# Editing an antibody Fv against a gliding motility-associated protein

The starting design is an antibody Fv that sits across several strands and adjoining loops of its target, a gliding motility-associated C-terminal domain-containing protein from a Cytophagales bacterium.

Target sequence: MTTLNLEQTQIYRVRVTSQYGCQDETQVTVFVQNEIFVPELFSPNQDGINDLLTVLGDGIANIDFRIYDRRGVEVYRATTIDQAQVVGWDGTQQGQDLPIGDYFWSLSGQFLNGDNLQVNGTSSGRIRLIR

Starting design: VH: QVQLKESGPGLVAPSQSLSITCTVSGFPLARFVFHWVRQPPGKGLEWLGVIMTDGGAFYNSALMSRLSINRDNSKSQVFLKLNSLQTDDTAIYYCARADFDRALYMAYWGQGTLVTVSA VL: DIQMTQSPASLSASVGETVTITCRASENIKDDLAWYQHKQGKSPQLLVYNADNLAEGVPSRFSGSGSGTQFSLKINSLQPEDFGSYYCQHGKRLLSTFGGGTKLEIK

Every structure and binding outcome here is predicted, not measured. Binder residues carry H: (heavy chain) or L: (light chain), target residues have no prefix, and numbering is sequential along each chain.

The heavy chain covers Y68 and the loop from R70 to G72, while the light chain meets the strand from S124 to R126. Each chain rests a leucine on F104. Every candidate is made from the parent, the best design so far.

## H:G56Y/H:F100L

Does H:G56Y/H:F100L compromise recognition of the target? Yes, predicted recognition is severely compromised.

In the parent, H:G56 in CDR-H2 grazes Y68, and H:F100 in CDR-H3 lies against R71. The candidate has no reliable pose. Tyrosine may fit poorly in the glycine's place, or R71 may lose a useful aromatic partner, but the two effects cannot be separated here.

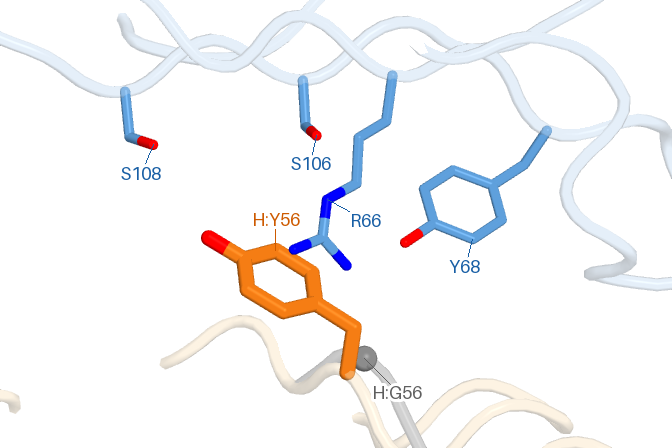
H:G56Y is overlaid on the parent's pose near R66, Y68, S106 and S108, with the old side chain gray, the new one orange and target residues blue. In every panel, a dashed line is a polar contact in that particular model; the text counts only contacts that most of the models share.

## H:F58I/H:D101T

Is this binder improved by H:F58I/H:D101T? It appears not; predicted binding worsens sharply.

The ring of H:F58 in CDR-H2 rests on Y68 and S106, while H:D101 in CDR-H3 forms a salt bridge with R70. Isoleucine lacks the flat ring and threonine lacks the charge. Either loss could explain why no convincing complex emerges.

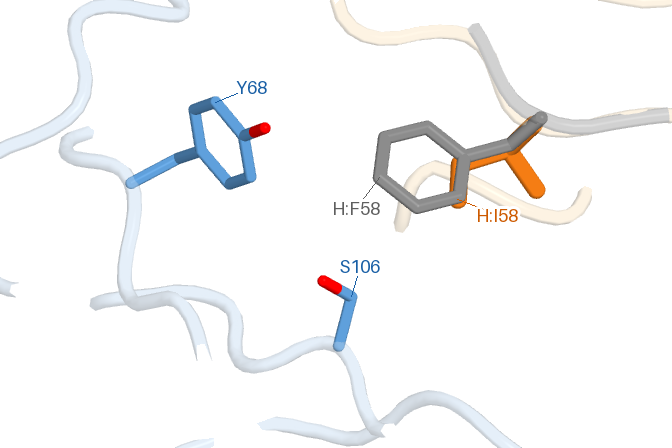
H:F58I is laid onto the parent's pose beside Y68 and S106.

## L:D32E

Is the interaction with the target likely to be reinforced by L:D32E? No, it is predicted to be badly undermined.

L:D32 in CDR-L1 forms a salt bridge with R126. Glutamate keeps the charge and adds just one methylene, yet the candidate cannot be placed with confidence. This suggests that the exact position of the carboxylate matters.

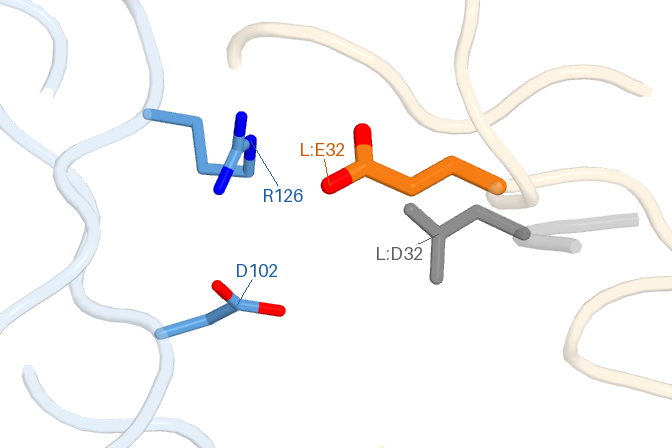
L:D32E is shown with D102 and R126.

## H:T53I/L:L94V

Is H:T53I/L:L94V harmful or helpful to the complex? It is predicted to be very harmful.

H:T53 in CDR-H2 hydrogen-bonds to the G72 backbone through both its own backbone and its side chain. L:L94 in CDR-L3 nestles against F104 and S124. Isoleucine removes the hydroxyl and valine shortens the hydrophobic reach, so either may contribute to the lack of a dependable pose.

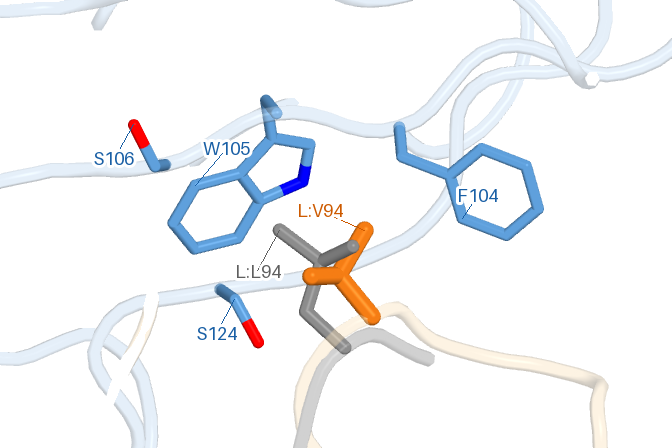
L:L94V appears with F104, W105, S106 and S124.

## H:D54E/L:R93L

Hypothetically, would H:D54E/L:R93L make this binder worse or better? Worse, according to the prediction.

H:D54 in CDR-H2 sits near the like-charged E74, and L:R93 in CDR-L3 lies over G125. Glutamate probably preserves the repulsion, while leucine replaces a long polar side chain with a branched, greasy one. The resulting pose is too uncertain to show which matters.

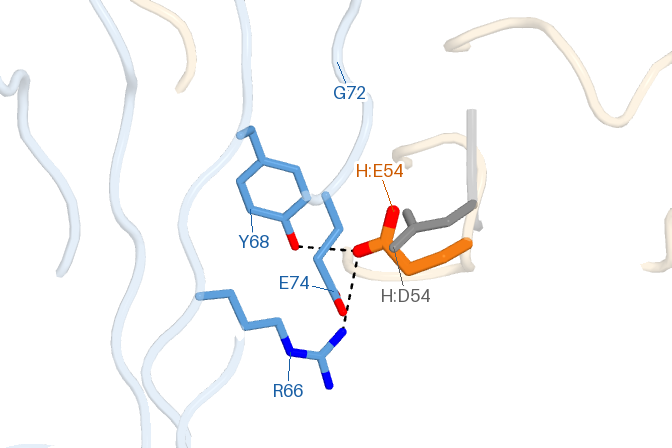
H:D54E is shown among R66, Y68, G72 and E74.

## H:L104R/L:D32E

Is complex formation favoured or disfavoured by H:L104R/L:D32E? It is strongly disfavoured in the model.

H:L104 in CDR-H3 normally touches the target's F104, and L:D32 pairs with R126. Arginine brings charge to a hydrophobic contact on an already arginine-rich surface, and no credible pose results. However, L:D32E is very damaging alone, so the arginine's own cost is unknown.

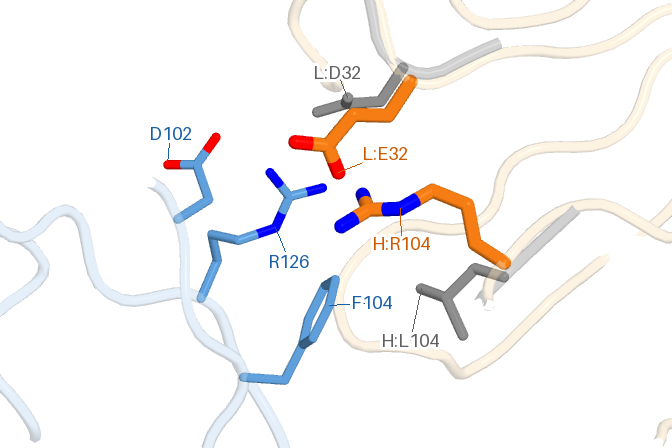
H:L104R/L:D32E is overlaid on the parent's pose with D102, F104 and R126.

## H:D101N/L:G91Y

Does H:D101N/L:G91Y compromise recognition of the target? Yes, computed recognition falls steeply.

Asparagine removes the charge that pairs H:D101 with R70. In CDR-L3, L:G91 hydrogen-bonds to R126 through its backbone, and a tyrosine could crowd or reshape that close approach. Without a trustworthy pose, both explanations remain open.

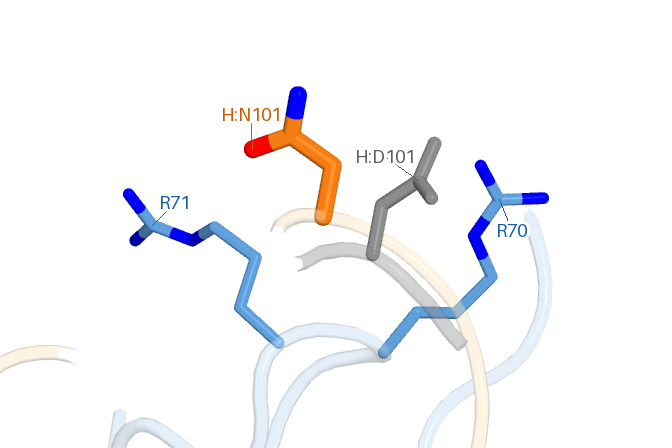
H:D101N is laid onto the parent's pose near R70 and R71.

## H:G56T/H:F58N

Is this binder improved by H:G56T/H:F58N? It appears not; modelled binding is far worse.

Both CDR-H2 positions face Y68, with H:G56 just brushing it and H:F58 covering it along with S106. The candidate finds no clear placement. Both candidates lacking the H:F58 ring fare badly, which suggests the ring is valuable, although each carries a second edit.

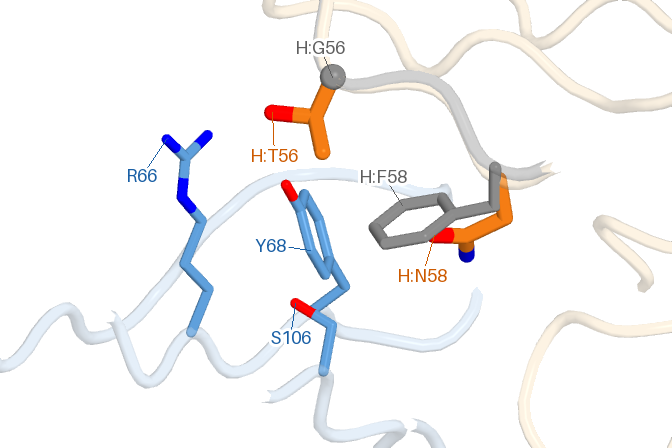
H:G56T/H:F58N is overlaid on the parent's pose with R66, Y68 and S106.

## H:A103I

Is the interaction likely to be reinforced by H:A103I? No, it is predicted to stay about as it is.

H:A103 in CDR-H3 makes a backbone-to-backbone hydrogen bond with R70. Isoleucine instead presses against R71, G72 and F104, and H:D101 gains packing against R70. The added surface may simply offset the lost bond. The edit is not kept.

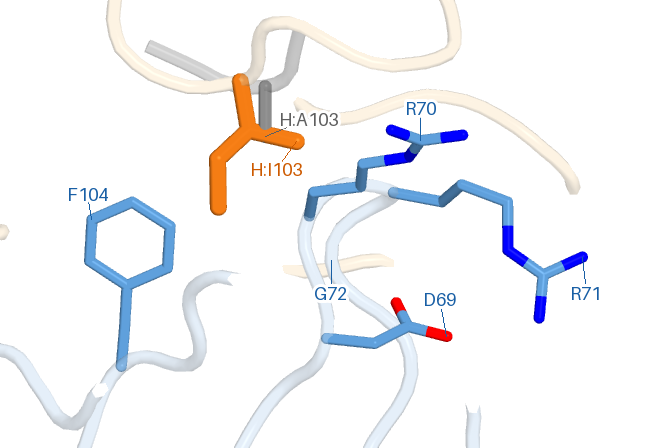
H:A103I appears with R70, R71, G72 and F104.

## H:G56R/H:F100L

Is H:G56R/H:F100L harmful or helpful to the complex? Neither; the prediction is roughly neutral.

Where glycine only skims Y68, H:R56 forms a salt bridge with D64, hydrogen-bonds to S108 and lies against the like-charged R66. H:D54 also gains a hydrogen bond to Y68. Meanwhile, H:L100 hardly reaches R70 and R71, giving up the phenylalanine's packing on R71. Gains and losses plausibly cancel, and the parent stays.

This candidate differs from H:G56Y/H:F100L at one position, so in that setting arginine suits H:56 much better than tyrosine does.

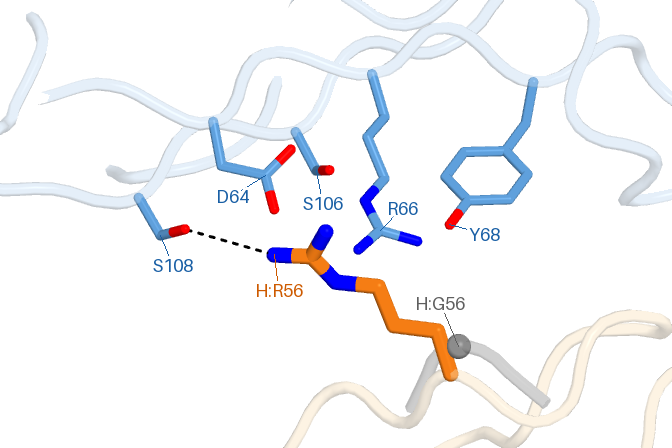
H:G56R is shown with D64, R66, Y68 and S108.

## L:D52N/L:L95Q

Hypothetically, would L:D52N/L:L95Q make this binder worse or better? Far better, by prediction, and the candidate becomes the parent.

L:L95 in CDR-L3 makes only glancing contact with T122, S123 and S124, whereas glutamine hydrogen-bonds to both serines. Nearby, L:R93 gains a hydrogen bond to T122, and the L:L94 backbone gains one to S124. An amide seems a better match than leucine for this hydroxyl-rich stretch.

Position L:52 in CDR-L2 has no lasting target contact before or after. The contacts therefore point to glutamine, but neither edit is tested alone.

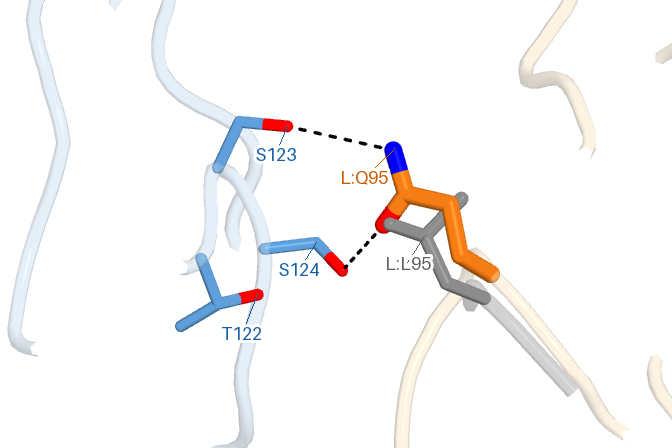
L:L95Q is shown beside T122, S123 and S124.

## H:A103V/L:L94Y

Is complex formation favoured or disfavoured by H:A103V/L:L94Y? It is predicted to be heavily disfavoured.

In this parent, H:A103 bonds to the R70 backbone, and L:L94 fits among Y68, F104 and S124. The candidate has no reliable pose. Since H:103 tolerates isoleucine in the starting design, crowding by the tyrosine is the likelier cause, though unproven.

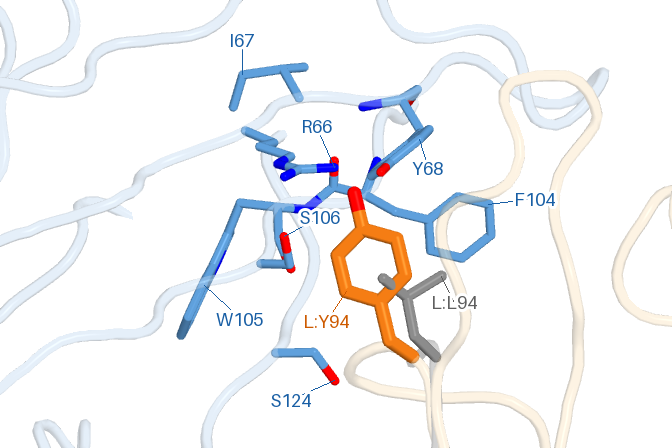
L:L94Y is laid onto the parent's pose among Y68, F104, S106 and S124.

## L:K92H

Does L:K92H compromise recognition of the target? No, predicted recognition improves, and the edit joins L:D52N/L:L95Q in the parent.

L:K92 in CDR-L3 lies against R126 and hydrogen-bonds to it through the backbone. Histidine keeps the bond and loses the packing, so the contacts alone do not explain the gain. A mostly neutral side chain may be more comfortable than a positive lysine beside this arginine.

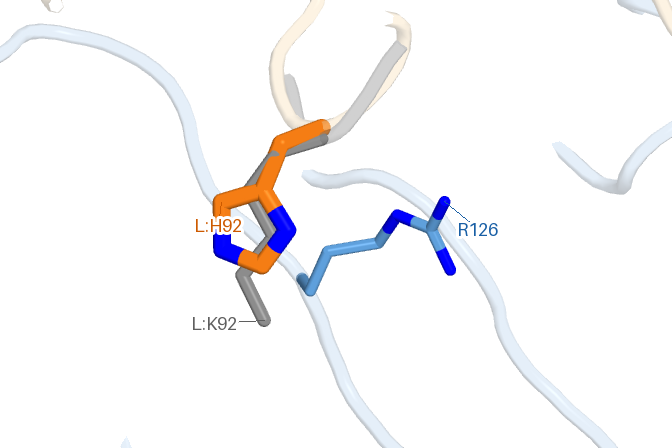
L:K92H appears next to R126.

## L:D32E with L:D52N/L:K92H/L:L95Q

Is the current parent improved by L:D32E? It appears not; predicted binding worsens, and aspartate stays.

Here glutamate retains the salt bridge with R126, but it comes close to the negative D102, and the L:G91 backbone loses its hydrogen bond to R126. The extra length seems to introduce repulsion and disturb the arrangement around the arginine.

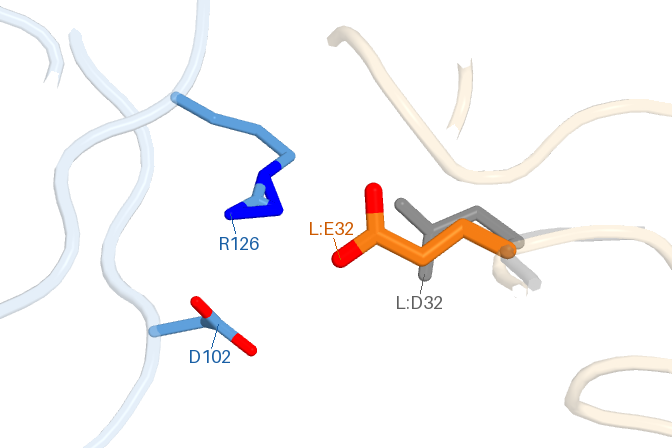
L:D32E is drawn alongside D102 and R126.

## L:L94I

Is the interaction likely to be reinforced by L:L94I? No, it is expected to remain much the same.

Leucine now touches Y68, F104, S106 and S124. Isoleucine gives up Y68 and S106 but keeps F104 and S124, including the backbone hydrogen bond to the latter. Those retained contacts may be the ones that matter most. The parent keeps its leucine.

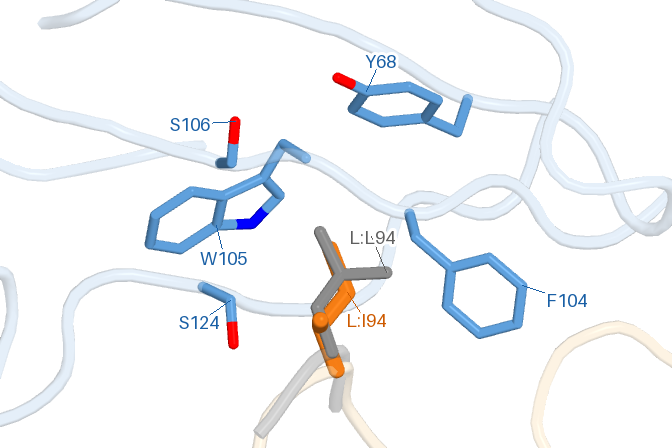
L:L94I is shown with Y68, F104, S106 and S124.

## H:M52Y/L:L94S

Is H:M52Y/L:L94S harmful or helpful to the complex? It is very harmful in the prediction.

H:M52 in CDR-H2 rests on Y68 and G72, and L:L94 covers the adjoining patch around F104. Tyrosine replaces a flexible side chain with a rigid ring, while serine removes most of leucine's hydrophobic surface. Either could disrupt this shared packing, and no convincing pose remains.

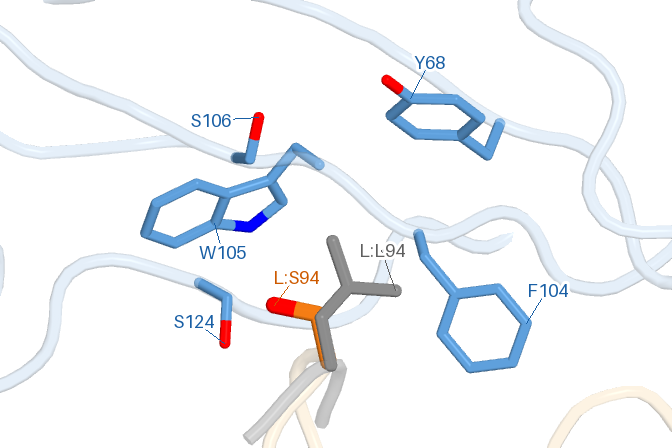
L:L94S is overlaid on the parent's pose with Y68, F104, S106 and S124.

## H:D54K/H:D101N

Hypothetically, would H:D54K/H:D101N make this binder worse or better? Worse, as modelled, so neither edit is kept.

Lysine removes the like-charge pairing of H:D54 with E74 but finds no steady partner. H:D101 only grazes R70 and R71 in this parent, and asparagine settles against R70. These contacts do not explain the decline. One possibility is that losing two acids and adding a base suits this arginine-rich face poorly.

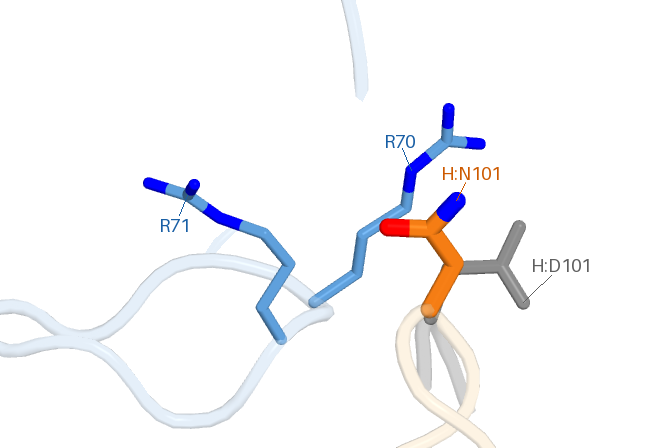
H:D101N appears with R70 and R71.

## The final design and what the target wants

The best design carries L:D52N/L:K92H/L:L95Q. It has a confidently modelled interface and is predicted to bind far better than the starting design.

Final design: VH: QVQLKESGPGLVAPSQSLSITCTVSGFPLARFVFHWVRQPPGKGLEWLGVIMTDGGAFYNSALMSRLSINRDNSKSQVFLKLNSLQTDDTAIYYCARADFDRALYMAYWGQGTLVTVSA VL: DIQMTQSPASLSASVGETVTITCRASENIKDDLAWYQHKQGKSPQLLVYNANNLAEGVPSRFSGSGSGTQFSLKINSLQPEDFGSYYCQHGHRLQSTFGGGTKLEIK

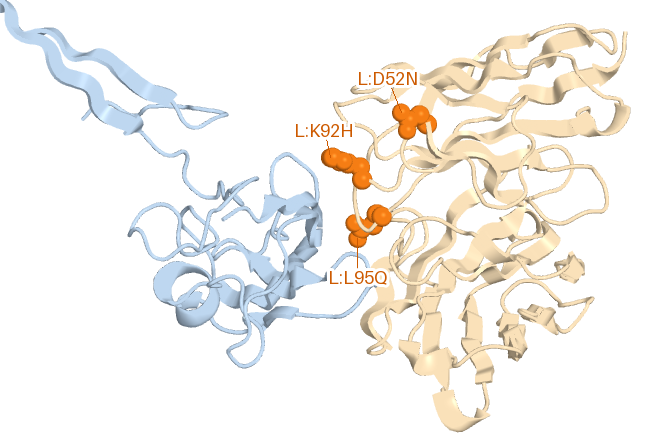
The final complex shows the target in pale blue and the binder in pale orange, with the side chains changed by L:D52N/L:K92H/L:L95Q as orange spheres.

The predictions favour a hydrophobic centre over Y68 and F104, supplied by H:M52, H:F58, H:L104 and L:L94. Leucine or isoleucine serves at L:94. Beside this centre, H:T53 and the H:A103 backbone hydrogen-bond to the loop from R70 to G72, while H:V33 rests on G72 and H:F100 on R71.

Along the light chain's side, they favour closely matched polar groups. R126 is met by the short acid L:D32 and the backbones of L:G91 and L:H92, with histidine preferred to lysine. S124 bonds to the L:L94 backbone and to L:Q95, whose apparent benefit is seen only together with L:D52N.

The clearest edit to avoid is lengthening L:D32 to glutamate. With less certainty, because the edits come in pairs, the predictions also discourage tyrosine at H:56, removing the H:F58 ring, placing a small or aromatic residue at L:94, and making the heavy-chain loops more positive without an acidic partner on the target.